# Fitting a minibinder to a STAS domain surface

This site on a Streptomyces STAS domain-containing protein poses a mixed chemical problem. Its helices present leucine, isoleucine, valine and phenylalanine among hydroxyl groups, an arginine and a loop glycine. A binder has to cover the greasy side chains without stranding polar groups away from water.

Target sequence: MSLDEAVAGCSRHTGRRRLPAAEQPTQAQYEAHGAWVVSARGAYDMNSVEPLADALKDAAEKSPKVVLDASGITFADSTLLSLLILTHQATDFRVAAPTWQVMRLMQLTGVDAFLKVRATVEEAATA

Starting minibinder, 91 residues: SEKEIALENLKIAEEILEEMKKTKSEKELERLHDKFSYYRGKVLKYVFKNKDKEIFKELQKVAKEVYAKFYPEDLKTLIKAGKDLYKVLSN

A model of the two together, with the target as the first chain:
Amino acid sequence: MSLDEAVAGCSRHTGRRRLPAAEQPTQAQYEAHGAWVVSARGAYDMNSVEPLADALKDAAEKSPKVVLDASGITFADSTLLSLLILTHQATDFRVAAPTWQVMRLMQLTGVDAFLKVRATVEEAATA
Amino acid sequence: SEKEIALENLKIAEEILEEMKKTKSEKELERLHDKFSYYRGKVLKYVFKNKDKEIFKELQKVAKEVYAKFYPEDLKTLIKAGKDLYKVLSN
Repeated sequence: MSLDEAVAGCSRHTGRRRLPAAEQPTQAQYEAHGAWVVSARGAYDMNSVEPLADALKDAAEKSPKVVLDASGITFADSTLLSLLILTHQATDFRVAAPTWQVMRLMQLTGVDAFLKVRATVEEAATA
Repeated sequence: SEKEIALENLKIAEEILEEMKKTKSEKELERLHDKFSYYRGKVLKYVFKNKDKEIFKELQKVAKEVYAKFYPEDLKTLIKAGKDLYKVLSN
């Protein structure tokens, strides 16, 4: 399954409330430590994950090594987790600085055992 | 084969569940849960690489029993996540 299919699956639930515009998650991209870094900030669920999925797809086109800086992710559910798994399958992917909520979700589902997770962007990029 | 390795890891996860049922030590239960999580992760890597829905369902059955018996506060979240992850496998 491609990242495009994951984005489509994430956004097909039309009846869910969107976060207010001031609380919508934001994404930034930059190159650091030999990797393309996507920095994510905010709350991610099925109604808000699509821009992050697009950013990760774009990053994978720019570099074989992609790092998600998860330090700004304040809420996540299994929709984000599905995106992380699909990204891992599509490119050399690392997760940096997950918040306790993101780490807890990864641990509960078991995916932290095979995702490359590190405490900092630099450590994730050089792993 | 990757499938044979995944089935071996699934069997190990099942054996760990049986060991968890026998332990009376909270410290030992935590150790066994960490071990279960490690082997579960190995199976999940195979499952998502190969879209093996049957092995995913078997693994989720084991995980649901672990959480229902030992970590019931997390069971609802586990079940919801499992349904969403299954949708990923069905694509």

Every structure and binding outcome here comes from prediction; none is measured. Each candidate is made from the running best, initially the starting design, and all mutations are in the binder.

## 1. F48→L

Binder F48, on helix 2, rests against target I85. With leucine there, predicted affinity decreases. L48 still reaches I85 and adds target F114, while binder L44 picks up target V111, so the contacts alone do not explain the loss.

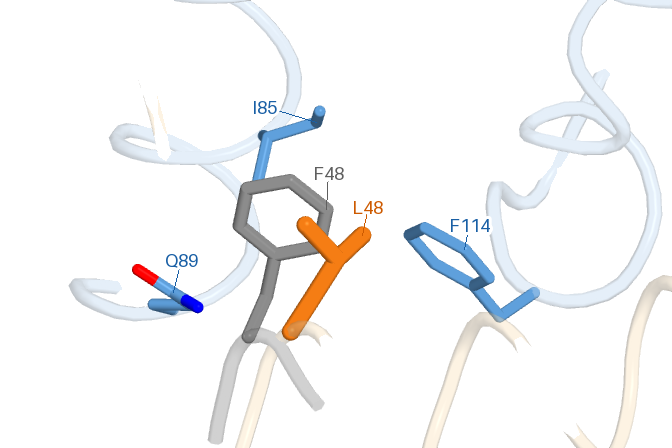
F48→L beside target I85, Q89 and F114, with the old side chain gray, the new one orange and target residues blue. Throughout, dashed lines are the polar contacts of just the one model drawn; the description keeps to bonds found in a majority of the models.

## 2. K45→A, Y67→L and D74→P

Binder K45 (helix 2) touches target F114. Y67 (helix 3) and D74 (helix 4) both meet target L108, and D74 forms a salt bridge with target R104. Predicted binding is sharply reduced, and no reliable pose emerges. Losing the bridge or putting proline in a helix could be responsible, but the effects cannot be separated.

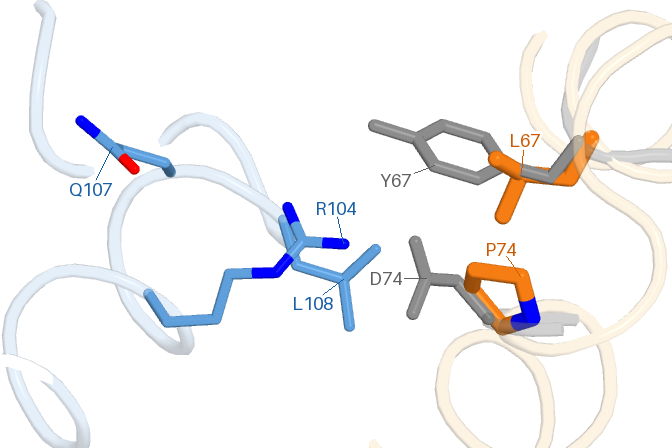
D74→P and Y67→L, laid onto the earlier design's pose, near target R104, Q107 and L108.

## 3. K51→L, T77→Y and D84→H

Binder K51, in a loop, has no lasting contact. On helix 4, T77 touches target L108 and D84 hydrogen-bonds to target S78. Predicted affinity is much lower. L51 and Y77 only graze target Q89 and L108, respectively, while H84 stays against S78 but bonds to target S82. Poorer packing and the shifted bond may both contribute.

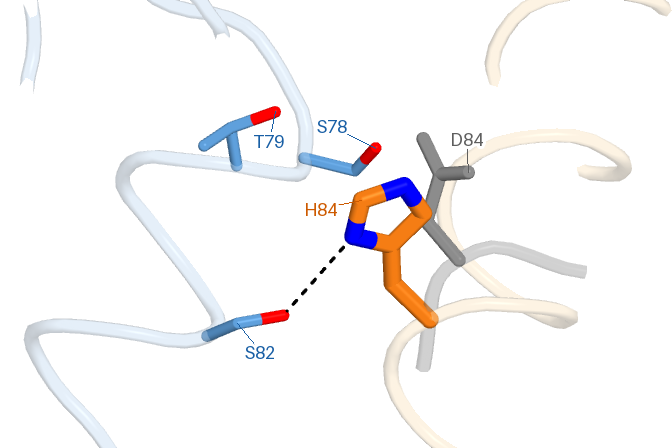
D84→H beside target S78, T79 and S82.

## 4. A81→R

Binder A81, on helix 4, just brushes target S78 and T109. Arginine is predicted to be severely damaging. The binder can no longer be placed with confidence, perhaps because a long, charged side chain has no room here.

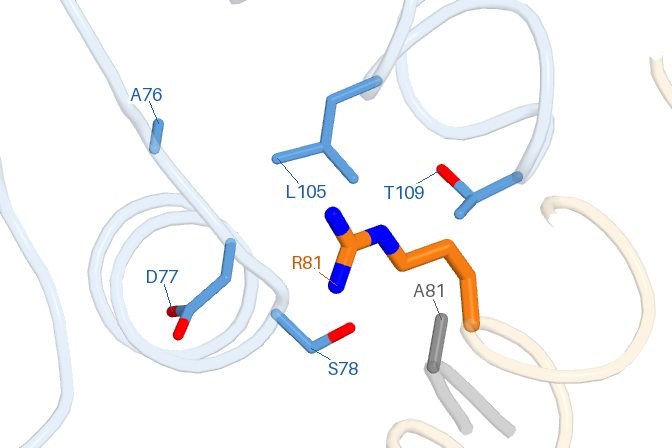
A81→R among target D77, S78, L105 and T109.

## 5. R40→F

From helix 2, binder R40 hydrogen-bonds to the backbone of target L108 and T109 and leans on T109. Predicted binding is reduced. F40 lies against target T109 and G110, but its ring cannot donate those bonds, and packing apparently does not compensate.

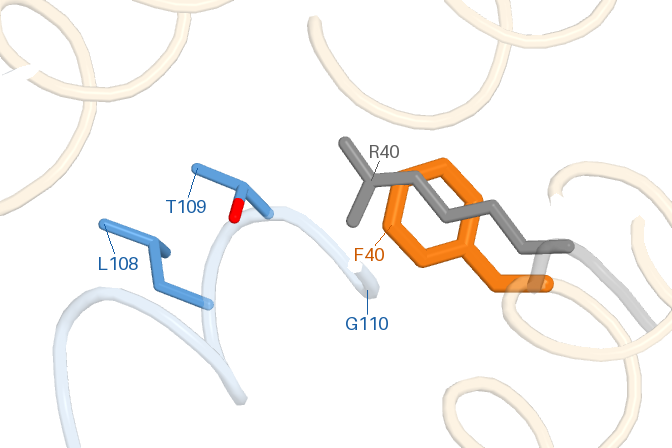
R40→F beside target L108, T109 and G110.

## 6. Q60→F

Binder Q60, on helix 3, makes no consistent contact with the target. Predicted affinity increases, and this candidate becomes the running best. F60 does not engage the target either, but binder R40 trades its backbone bond to target T109 for one to Q107. The benefit is probably indirect, perhaps through the packing of the binder's own helices.

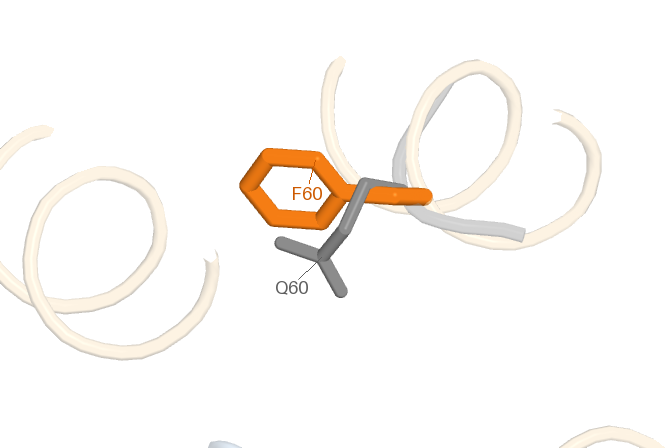
Q60→F, with no target residue close enough to draw.

## 7. V47→I

Binder V47 sits on helix 2 without a regular target partner. Predicted binding is essentially unchanged, and valine stays. I47 also finds no partner, so its extra carbon seems to add nothing to the interface.

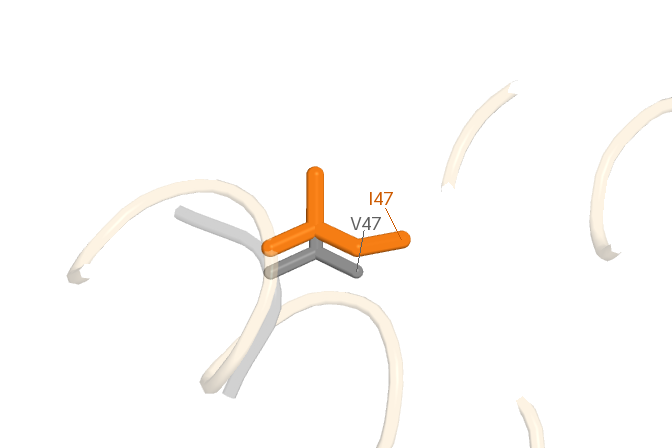
V47→I, with no target residue within drawing range.

## 8. L44→I

Binder L44, on helix 2, covers target G110 and F114. Predicted binding is improved, and the mutation is carried forward. I44 keeps both partners and adds target V111; binder L85 gains target T109, while binder K45 loses F114. Branching nearer the backbone may fit this hydrophobic patch more closely.

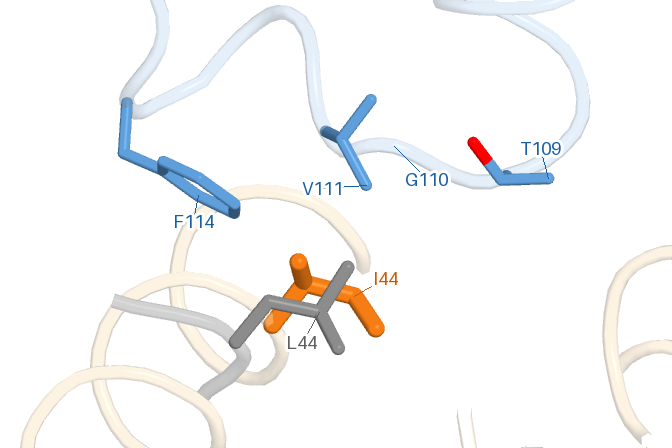
L44→I against target T109, G110, V111 and F114.

## 9. A81→E

The methyl group of binder A81 skims target S78 and T109. With glutamate, predicted affinity decreases steeply. E81 hydrogen-bonds to S78 and presses against target D77 and L105, but binder I44 loses target G110 and V111, and binder R40 loses target Q107. A carboxylate wedged between an aspartate and a leucine probably costs more than its bonds repay.

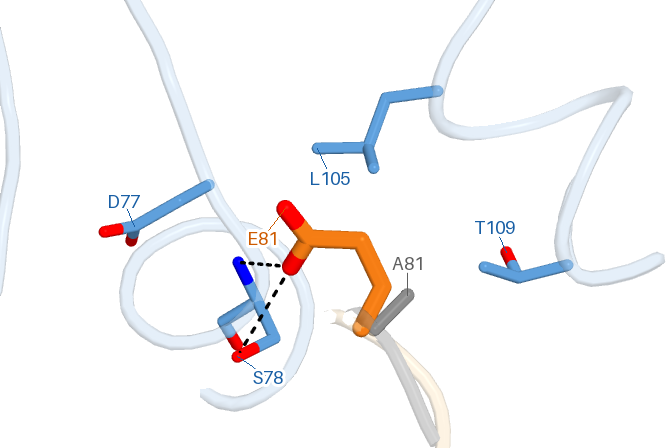
A81→E near target D77, S78, L105 and T109, with the old binder laid onto the new pose.

## 10. R40→Y

Binder R40 now bonds to the backbone of target Q107 and L108. Predicted affinity is lower with tyrosine. Y40 contacts target T109 and G110 and bonds to the T109 backbone. As with phenylalanine, a ring seems a poor substitute for arginine's flexible reach and multiple donors.

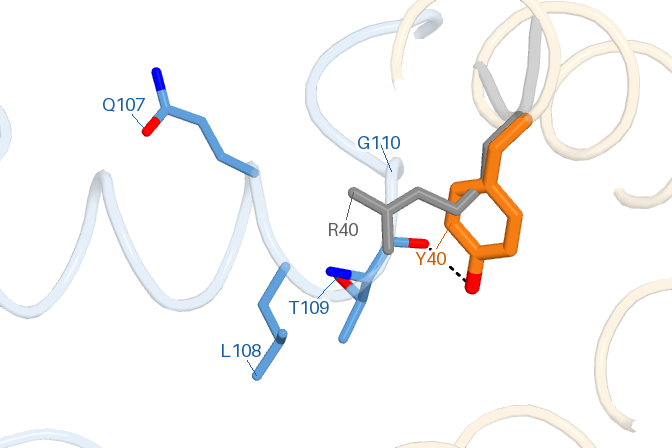
R40→Y beside target Q107, L108, T109 and G110.

## 11. S90→D

Binder S90, at the end of helix 4, has no stable target contact. Aspartate is predicted to be tolerated, without a gain, and is not kept. D90 also stays clear, presumably leaving its charge in water.

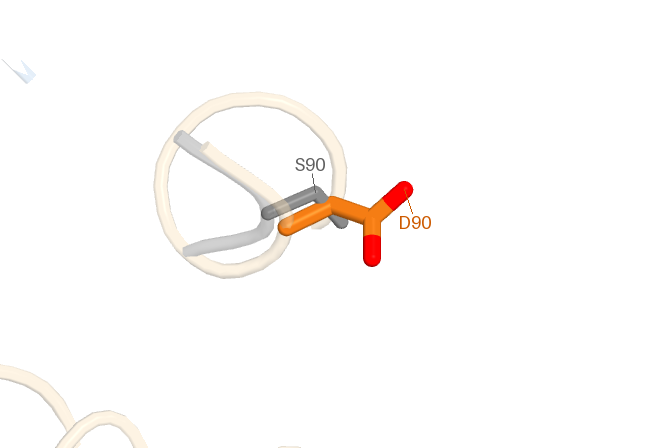
S90→D, with the old binder laid onto the new pose and no target residue nearby.

## 12. E26→K, L59→V and T77→I

Binder E26 (helix 2) and L59 (helix 3) lack steady target partners, while T77 touches target L108. Predicted affinity is higher, and all three mutations enter the running best. Of these, only I77 meets the target, still at L108; binder R40 gains target G110 and binder K45 regains target F114. Replacing a hydroxyl with hydrocarbon beside leucine plausibly helps, but no candidate isolates that change.

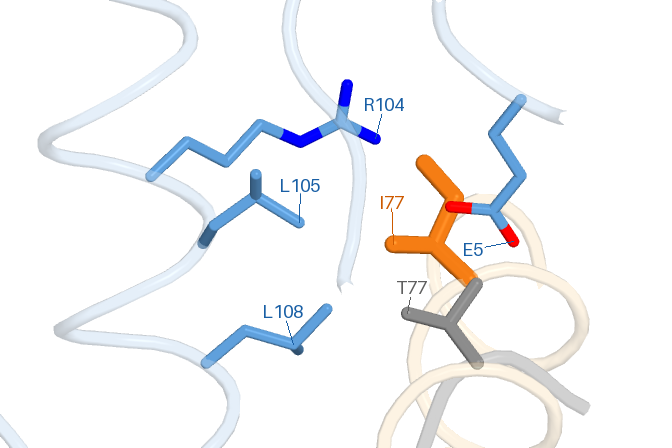
T77→I near target E5, R104, L105 and L108.

## 13. I44→L

Binder I44 spans target G110, V111 and F114. Returning to leucine reduces predicted binding. L44 holds only G110, and binder L85 loses target T109. Because the two residues are isomers, shape is the likely distinction.

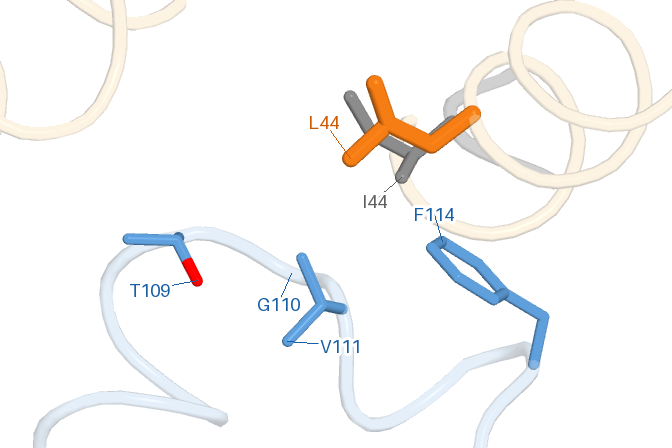
I44→L against target T109, G110, V111 and F114.

## 14. I44→K

Lysine now replaces binder I44 over target G110, V111 and F114. Predicted affinity is far lower. K44 bonds to the backbone of target T109 but gives up all of that packing, and binder R40 loses target Q107. The patch appears to need compact hydrocarbon, for which a polar bond is a poor exchange.

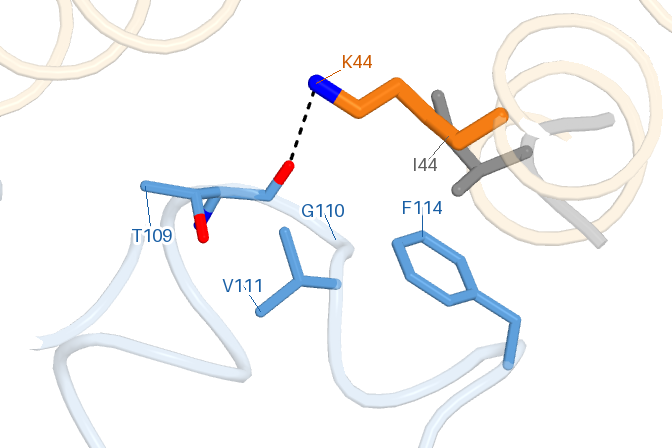
I44→K beside target T109, G110, V111 and F114.

## 15. R40→H, F48→Q and A81→L

Binder R40 engages target Q107, L108 and G110; F48 covers target I85 and F114; A81 lightly meets target S78 and T109. Predicted binding is greatly reduced, and the binder docks differently. H40 touches target T109, Q48 retains only F114, and the new leucine meets target L81, T109 and V111. Lost backbone bonds, lost aromatic surface and added bulk could each contribute.

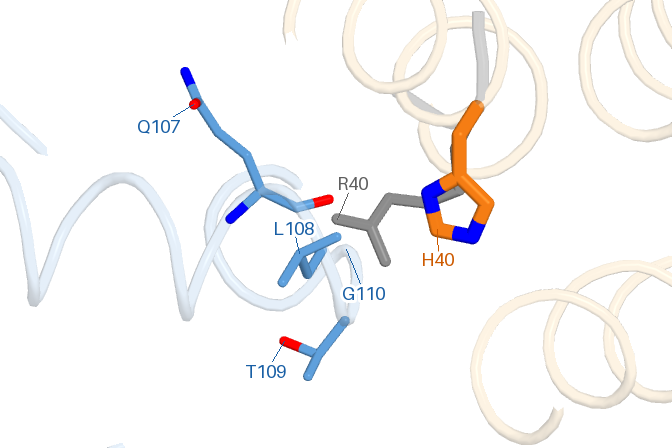
R40→H near target Q107 through G110, with the old binder laid onto the new pose.

## 16. R40→F, F60→R and D84→W

Binder R40 bonds to the target backbone at Q107 and L108, D84 bonds to target S78, and F60 has no regular target contact. The combination is predicted to be highly damaging, leaving no trustworthy pose. R40→F is unfavorable alone in candidate 5, but each mutation's share here is unknown.

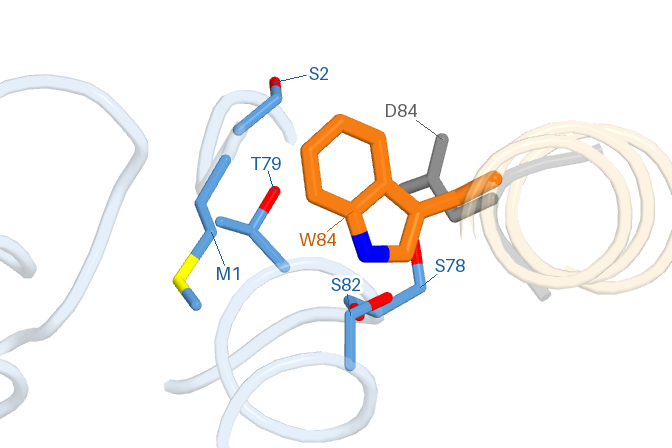
D84→W, laid onto the earlier design's pose, near target S78, T79 and S82.

## 17. Y67→F

Binder Y67 lies against target L108. Predicted affinity stays about level, so tyrosine remains. F67 preserves the contact, although binder R40 slips off target G110. The hydroxyl seems dispensable.

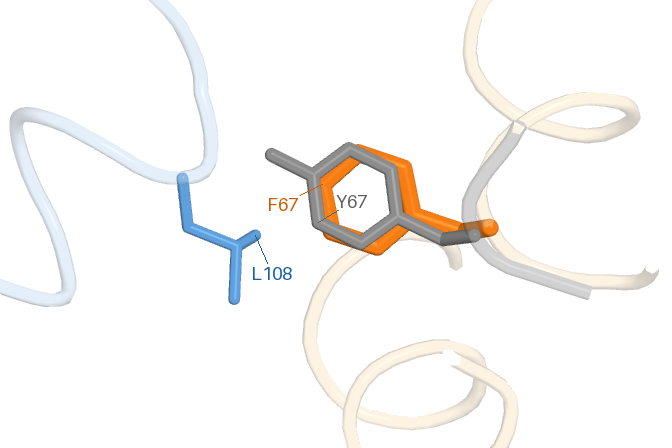
Y67→F beside target L108.

## 18. E73→L

Binder E73, on helix 4, makes no sustained target contact. Predicted binding is about the same, and the running best stands. L73 does not engage the target either, which probably explains the indifference.

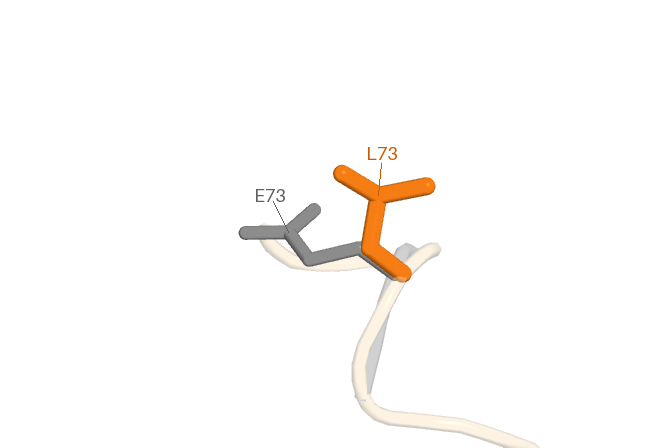
E73→L, with the old binder laid onto the new pose and no target residue in range.

## 19. A81→E

Glutamate again replaces binder A81, which still grazes target S78 and T109 in the updated running best. Predicted binding is strongly reduced. E81 once more bonds to S78 and crowds target D77 and L105, while binder R40 loses target Q107 and G110 and binder I44 loses target V111. The repeat suggests a local mismatch of size or charge.

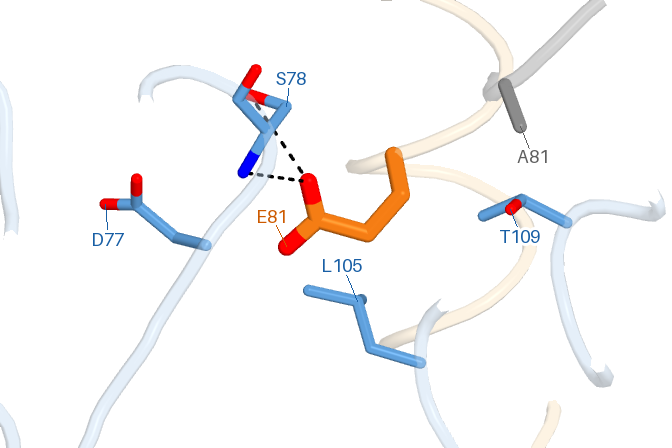
A81→E among target D77, S78, L105 and T109.

## What this target wants from a binder

The overall best is candidate 12, carrying E26→K, L44→I, L59→V, Q60→F and T77→I. Its predicted binding is greatly improved over the start, and its interface is modelled with confidence.

Final sequence: SEKEIALENLKIAEEILEEMKKTKSKKELERLHDKFSYYRGKVIKYVFKNKDKEIFKEVFKVAKEVYAKFYPEDLKILIKAGKDLYKVLSN

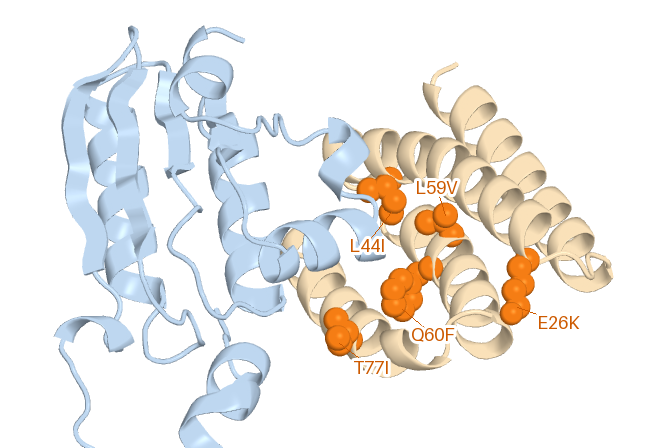
The final complex, with the target pale blue, the binder pale orange and side chains that differ from the start as orange spheres.

On binder helix 2, the predictions favor arginine at 40 to bond with the backbone of target Q107 and L108, isoleucine at 44 to fit target G110, V111 and F114, and phenylalanine at 48 over target I85 and F114. Binder K45 also leans on F114.

Target L108 is surrounded by binder Y67, D74, I77 and L78, with phenylalanine serving about as well at 67. Further along helix 4, binder L85 covers target L81, I85 and T109, and binder V88 meets target S82 and L86. Polar links complete the modelled interface: binder D74 pairs with target R104, while binder K80 and D84 bond to target S78, though none of these is tested alone.

The predictions also favor a small residue at binder position 81 and phenylalanine at 60, despite its lack of direct contact. They argue against aromatic rings at 40, leucine or lysine at 44, leucine at 48, and long charged side chains at 81. A new hydrogen bond is not expected to pay off here if it displaces well-fitted hydrophobic packing.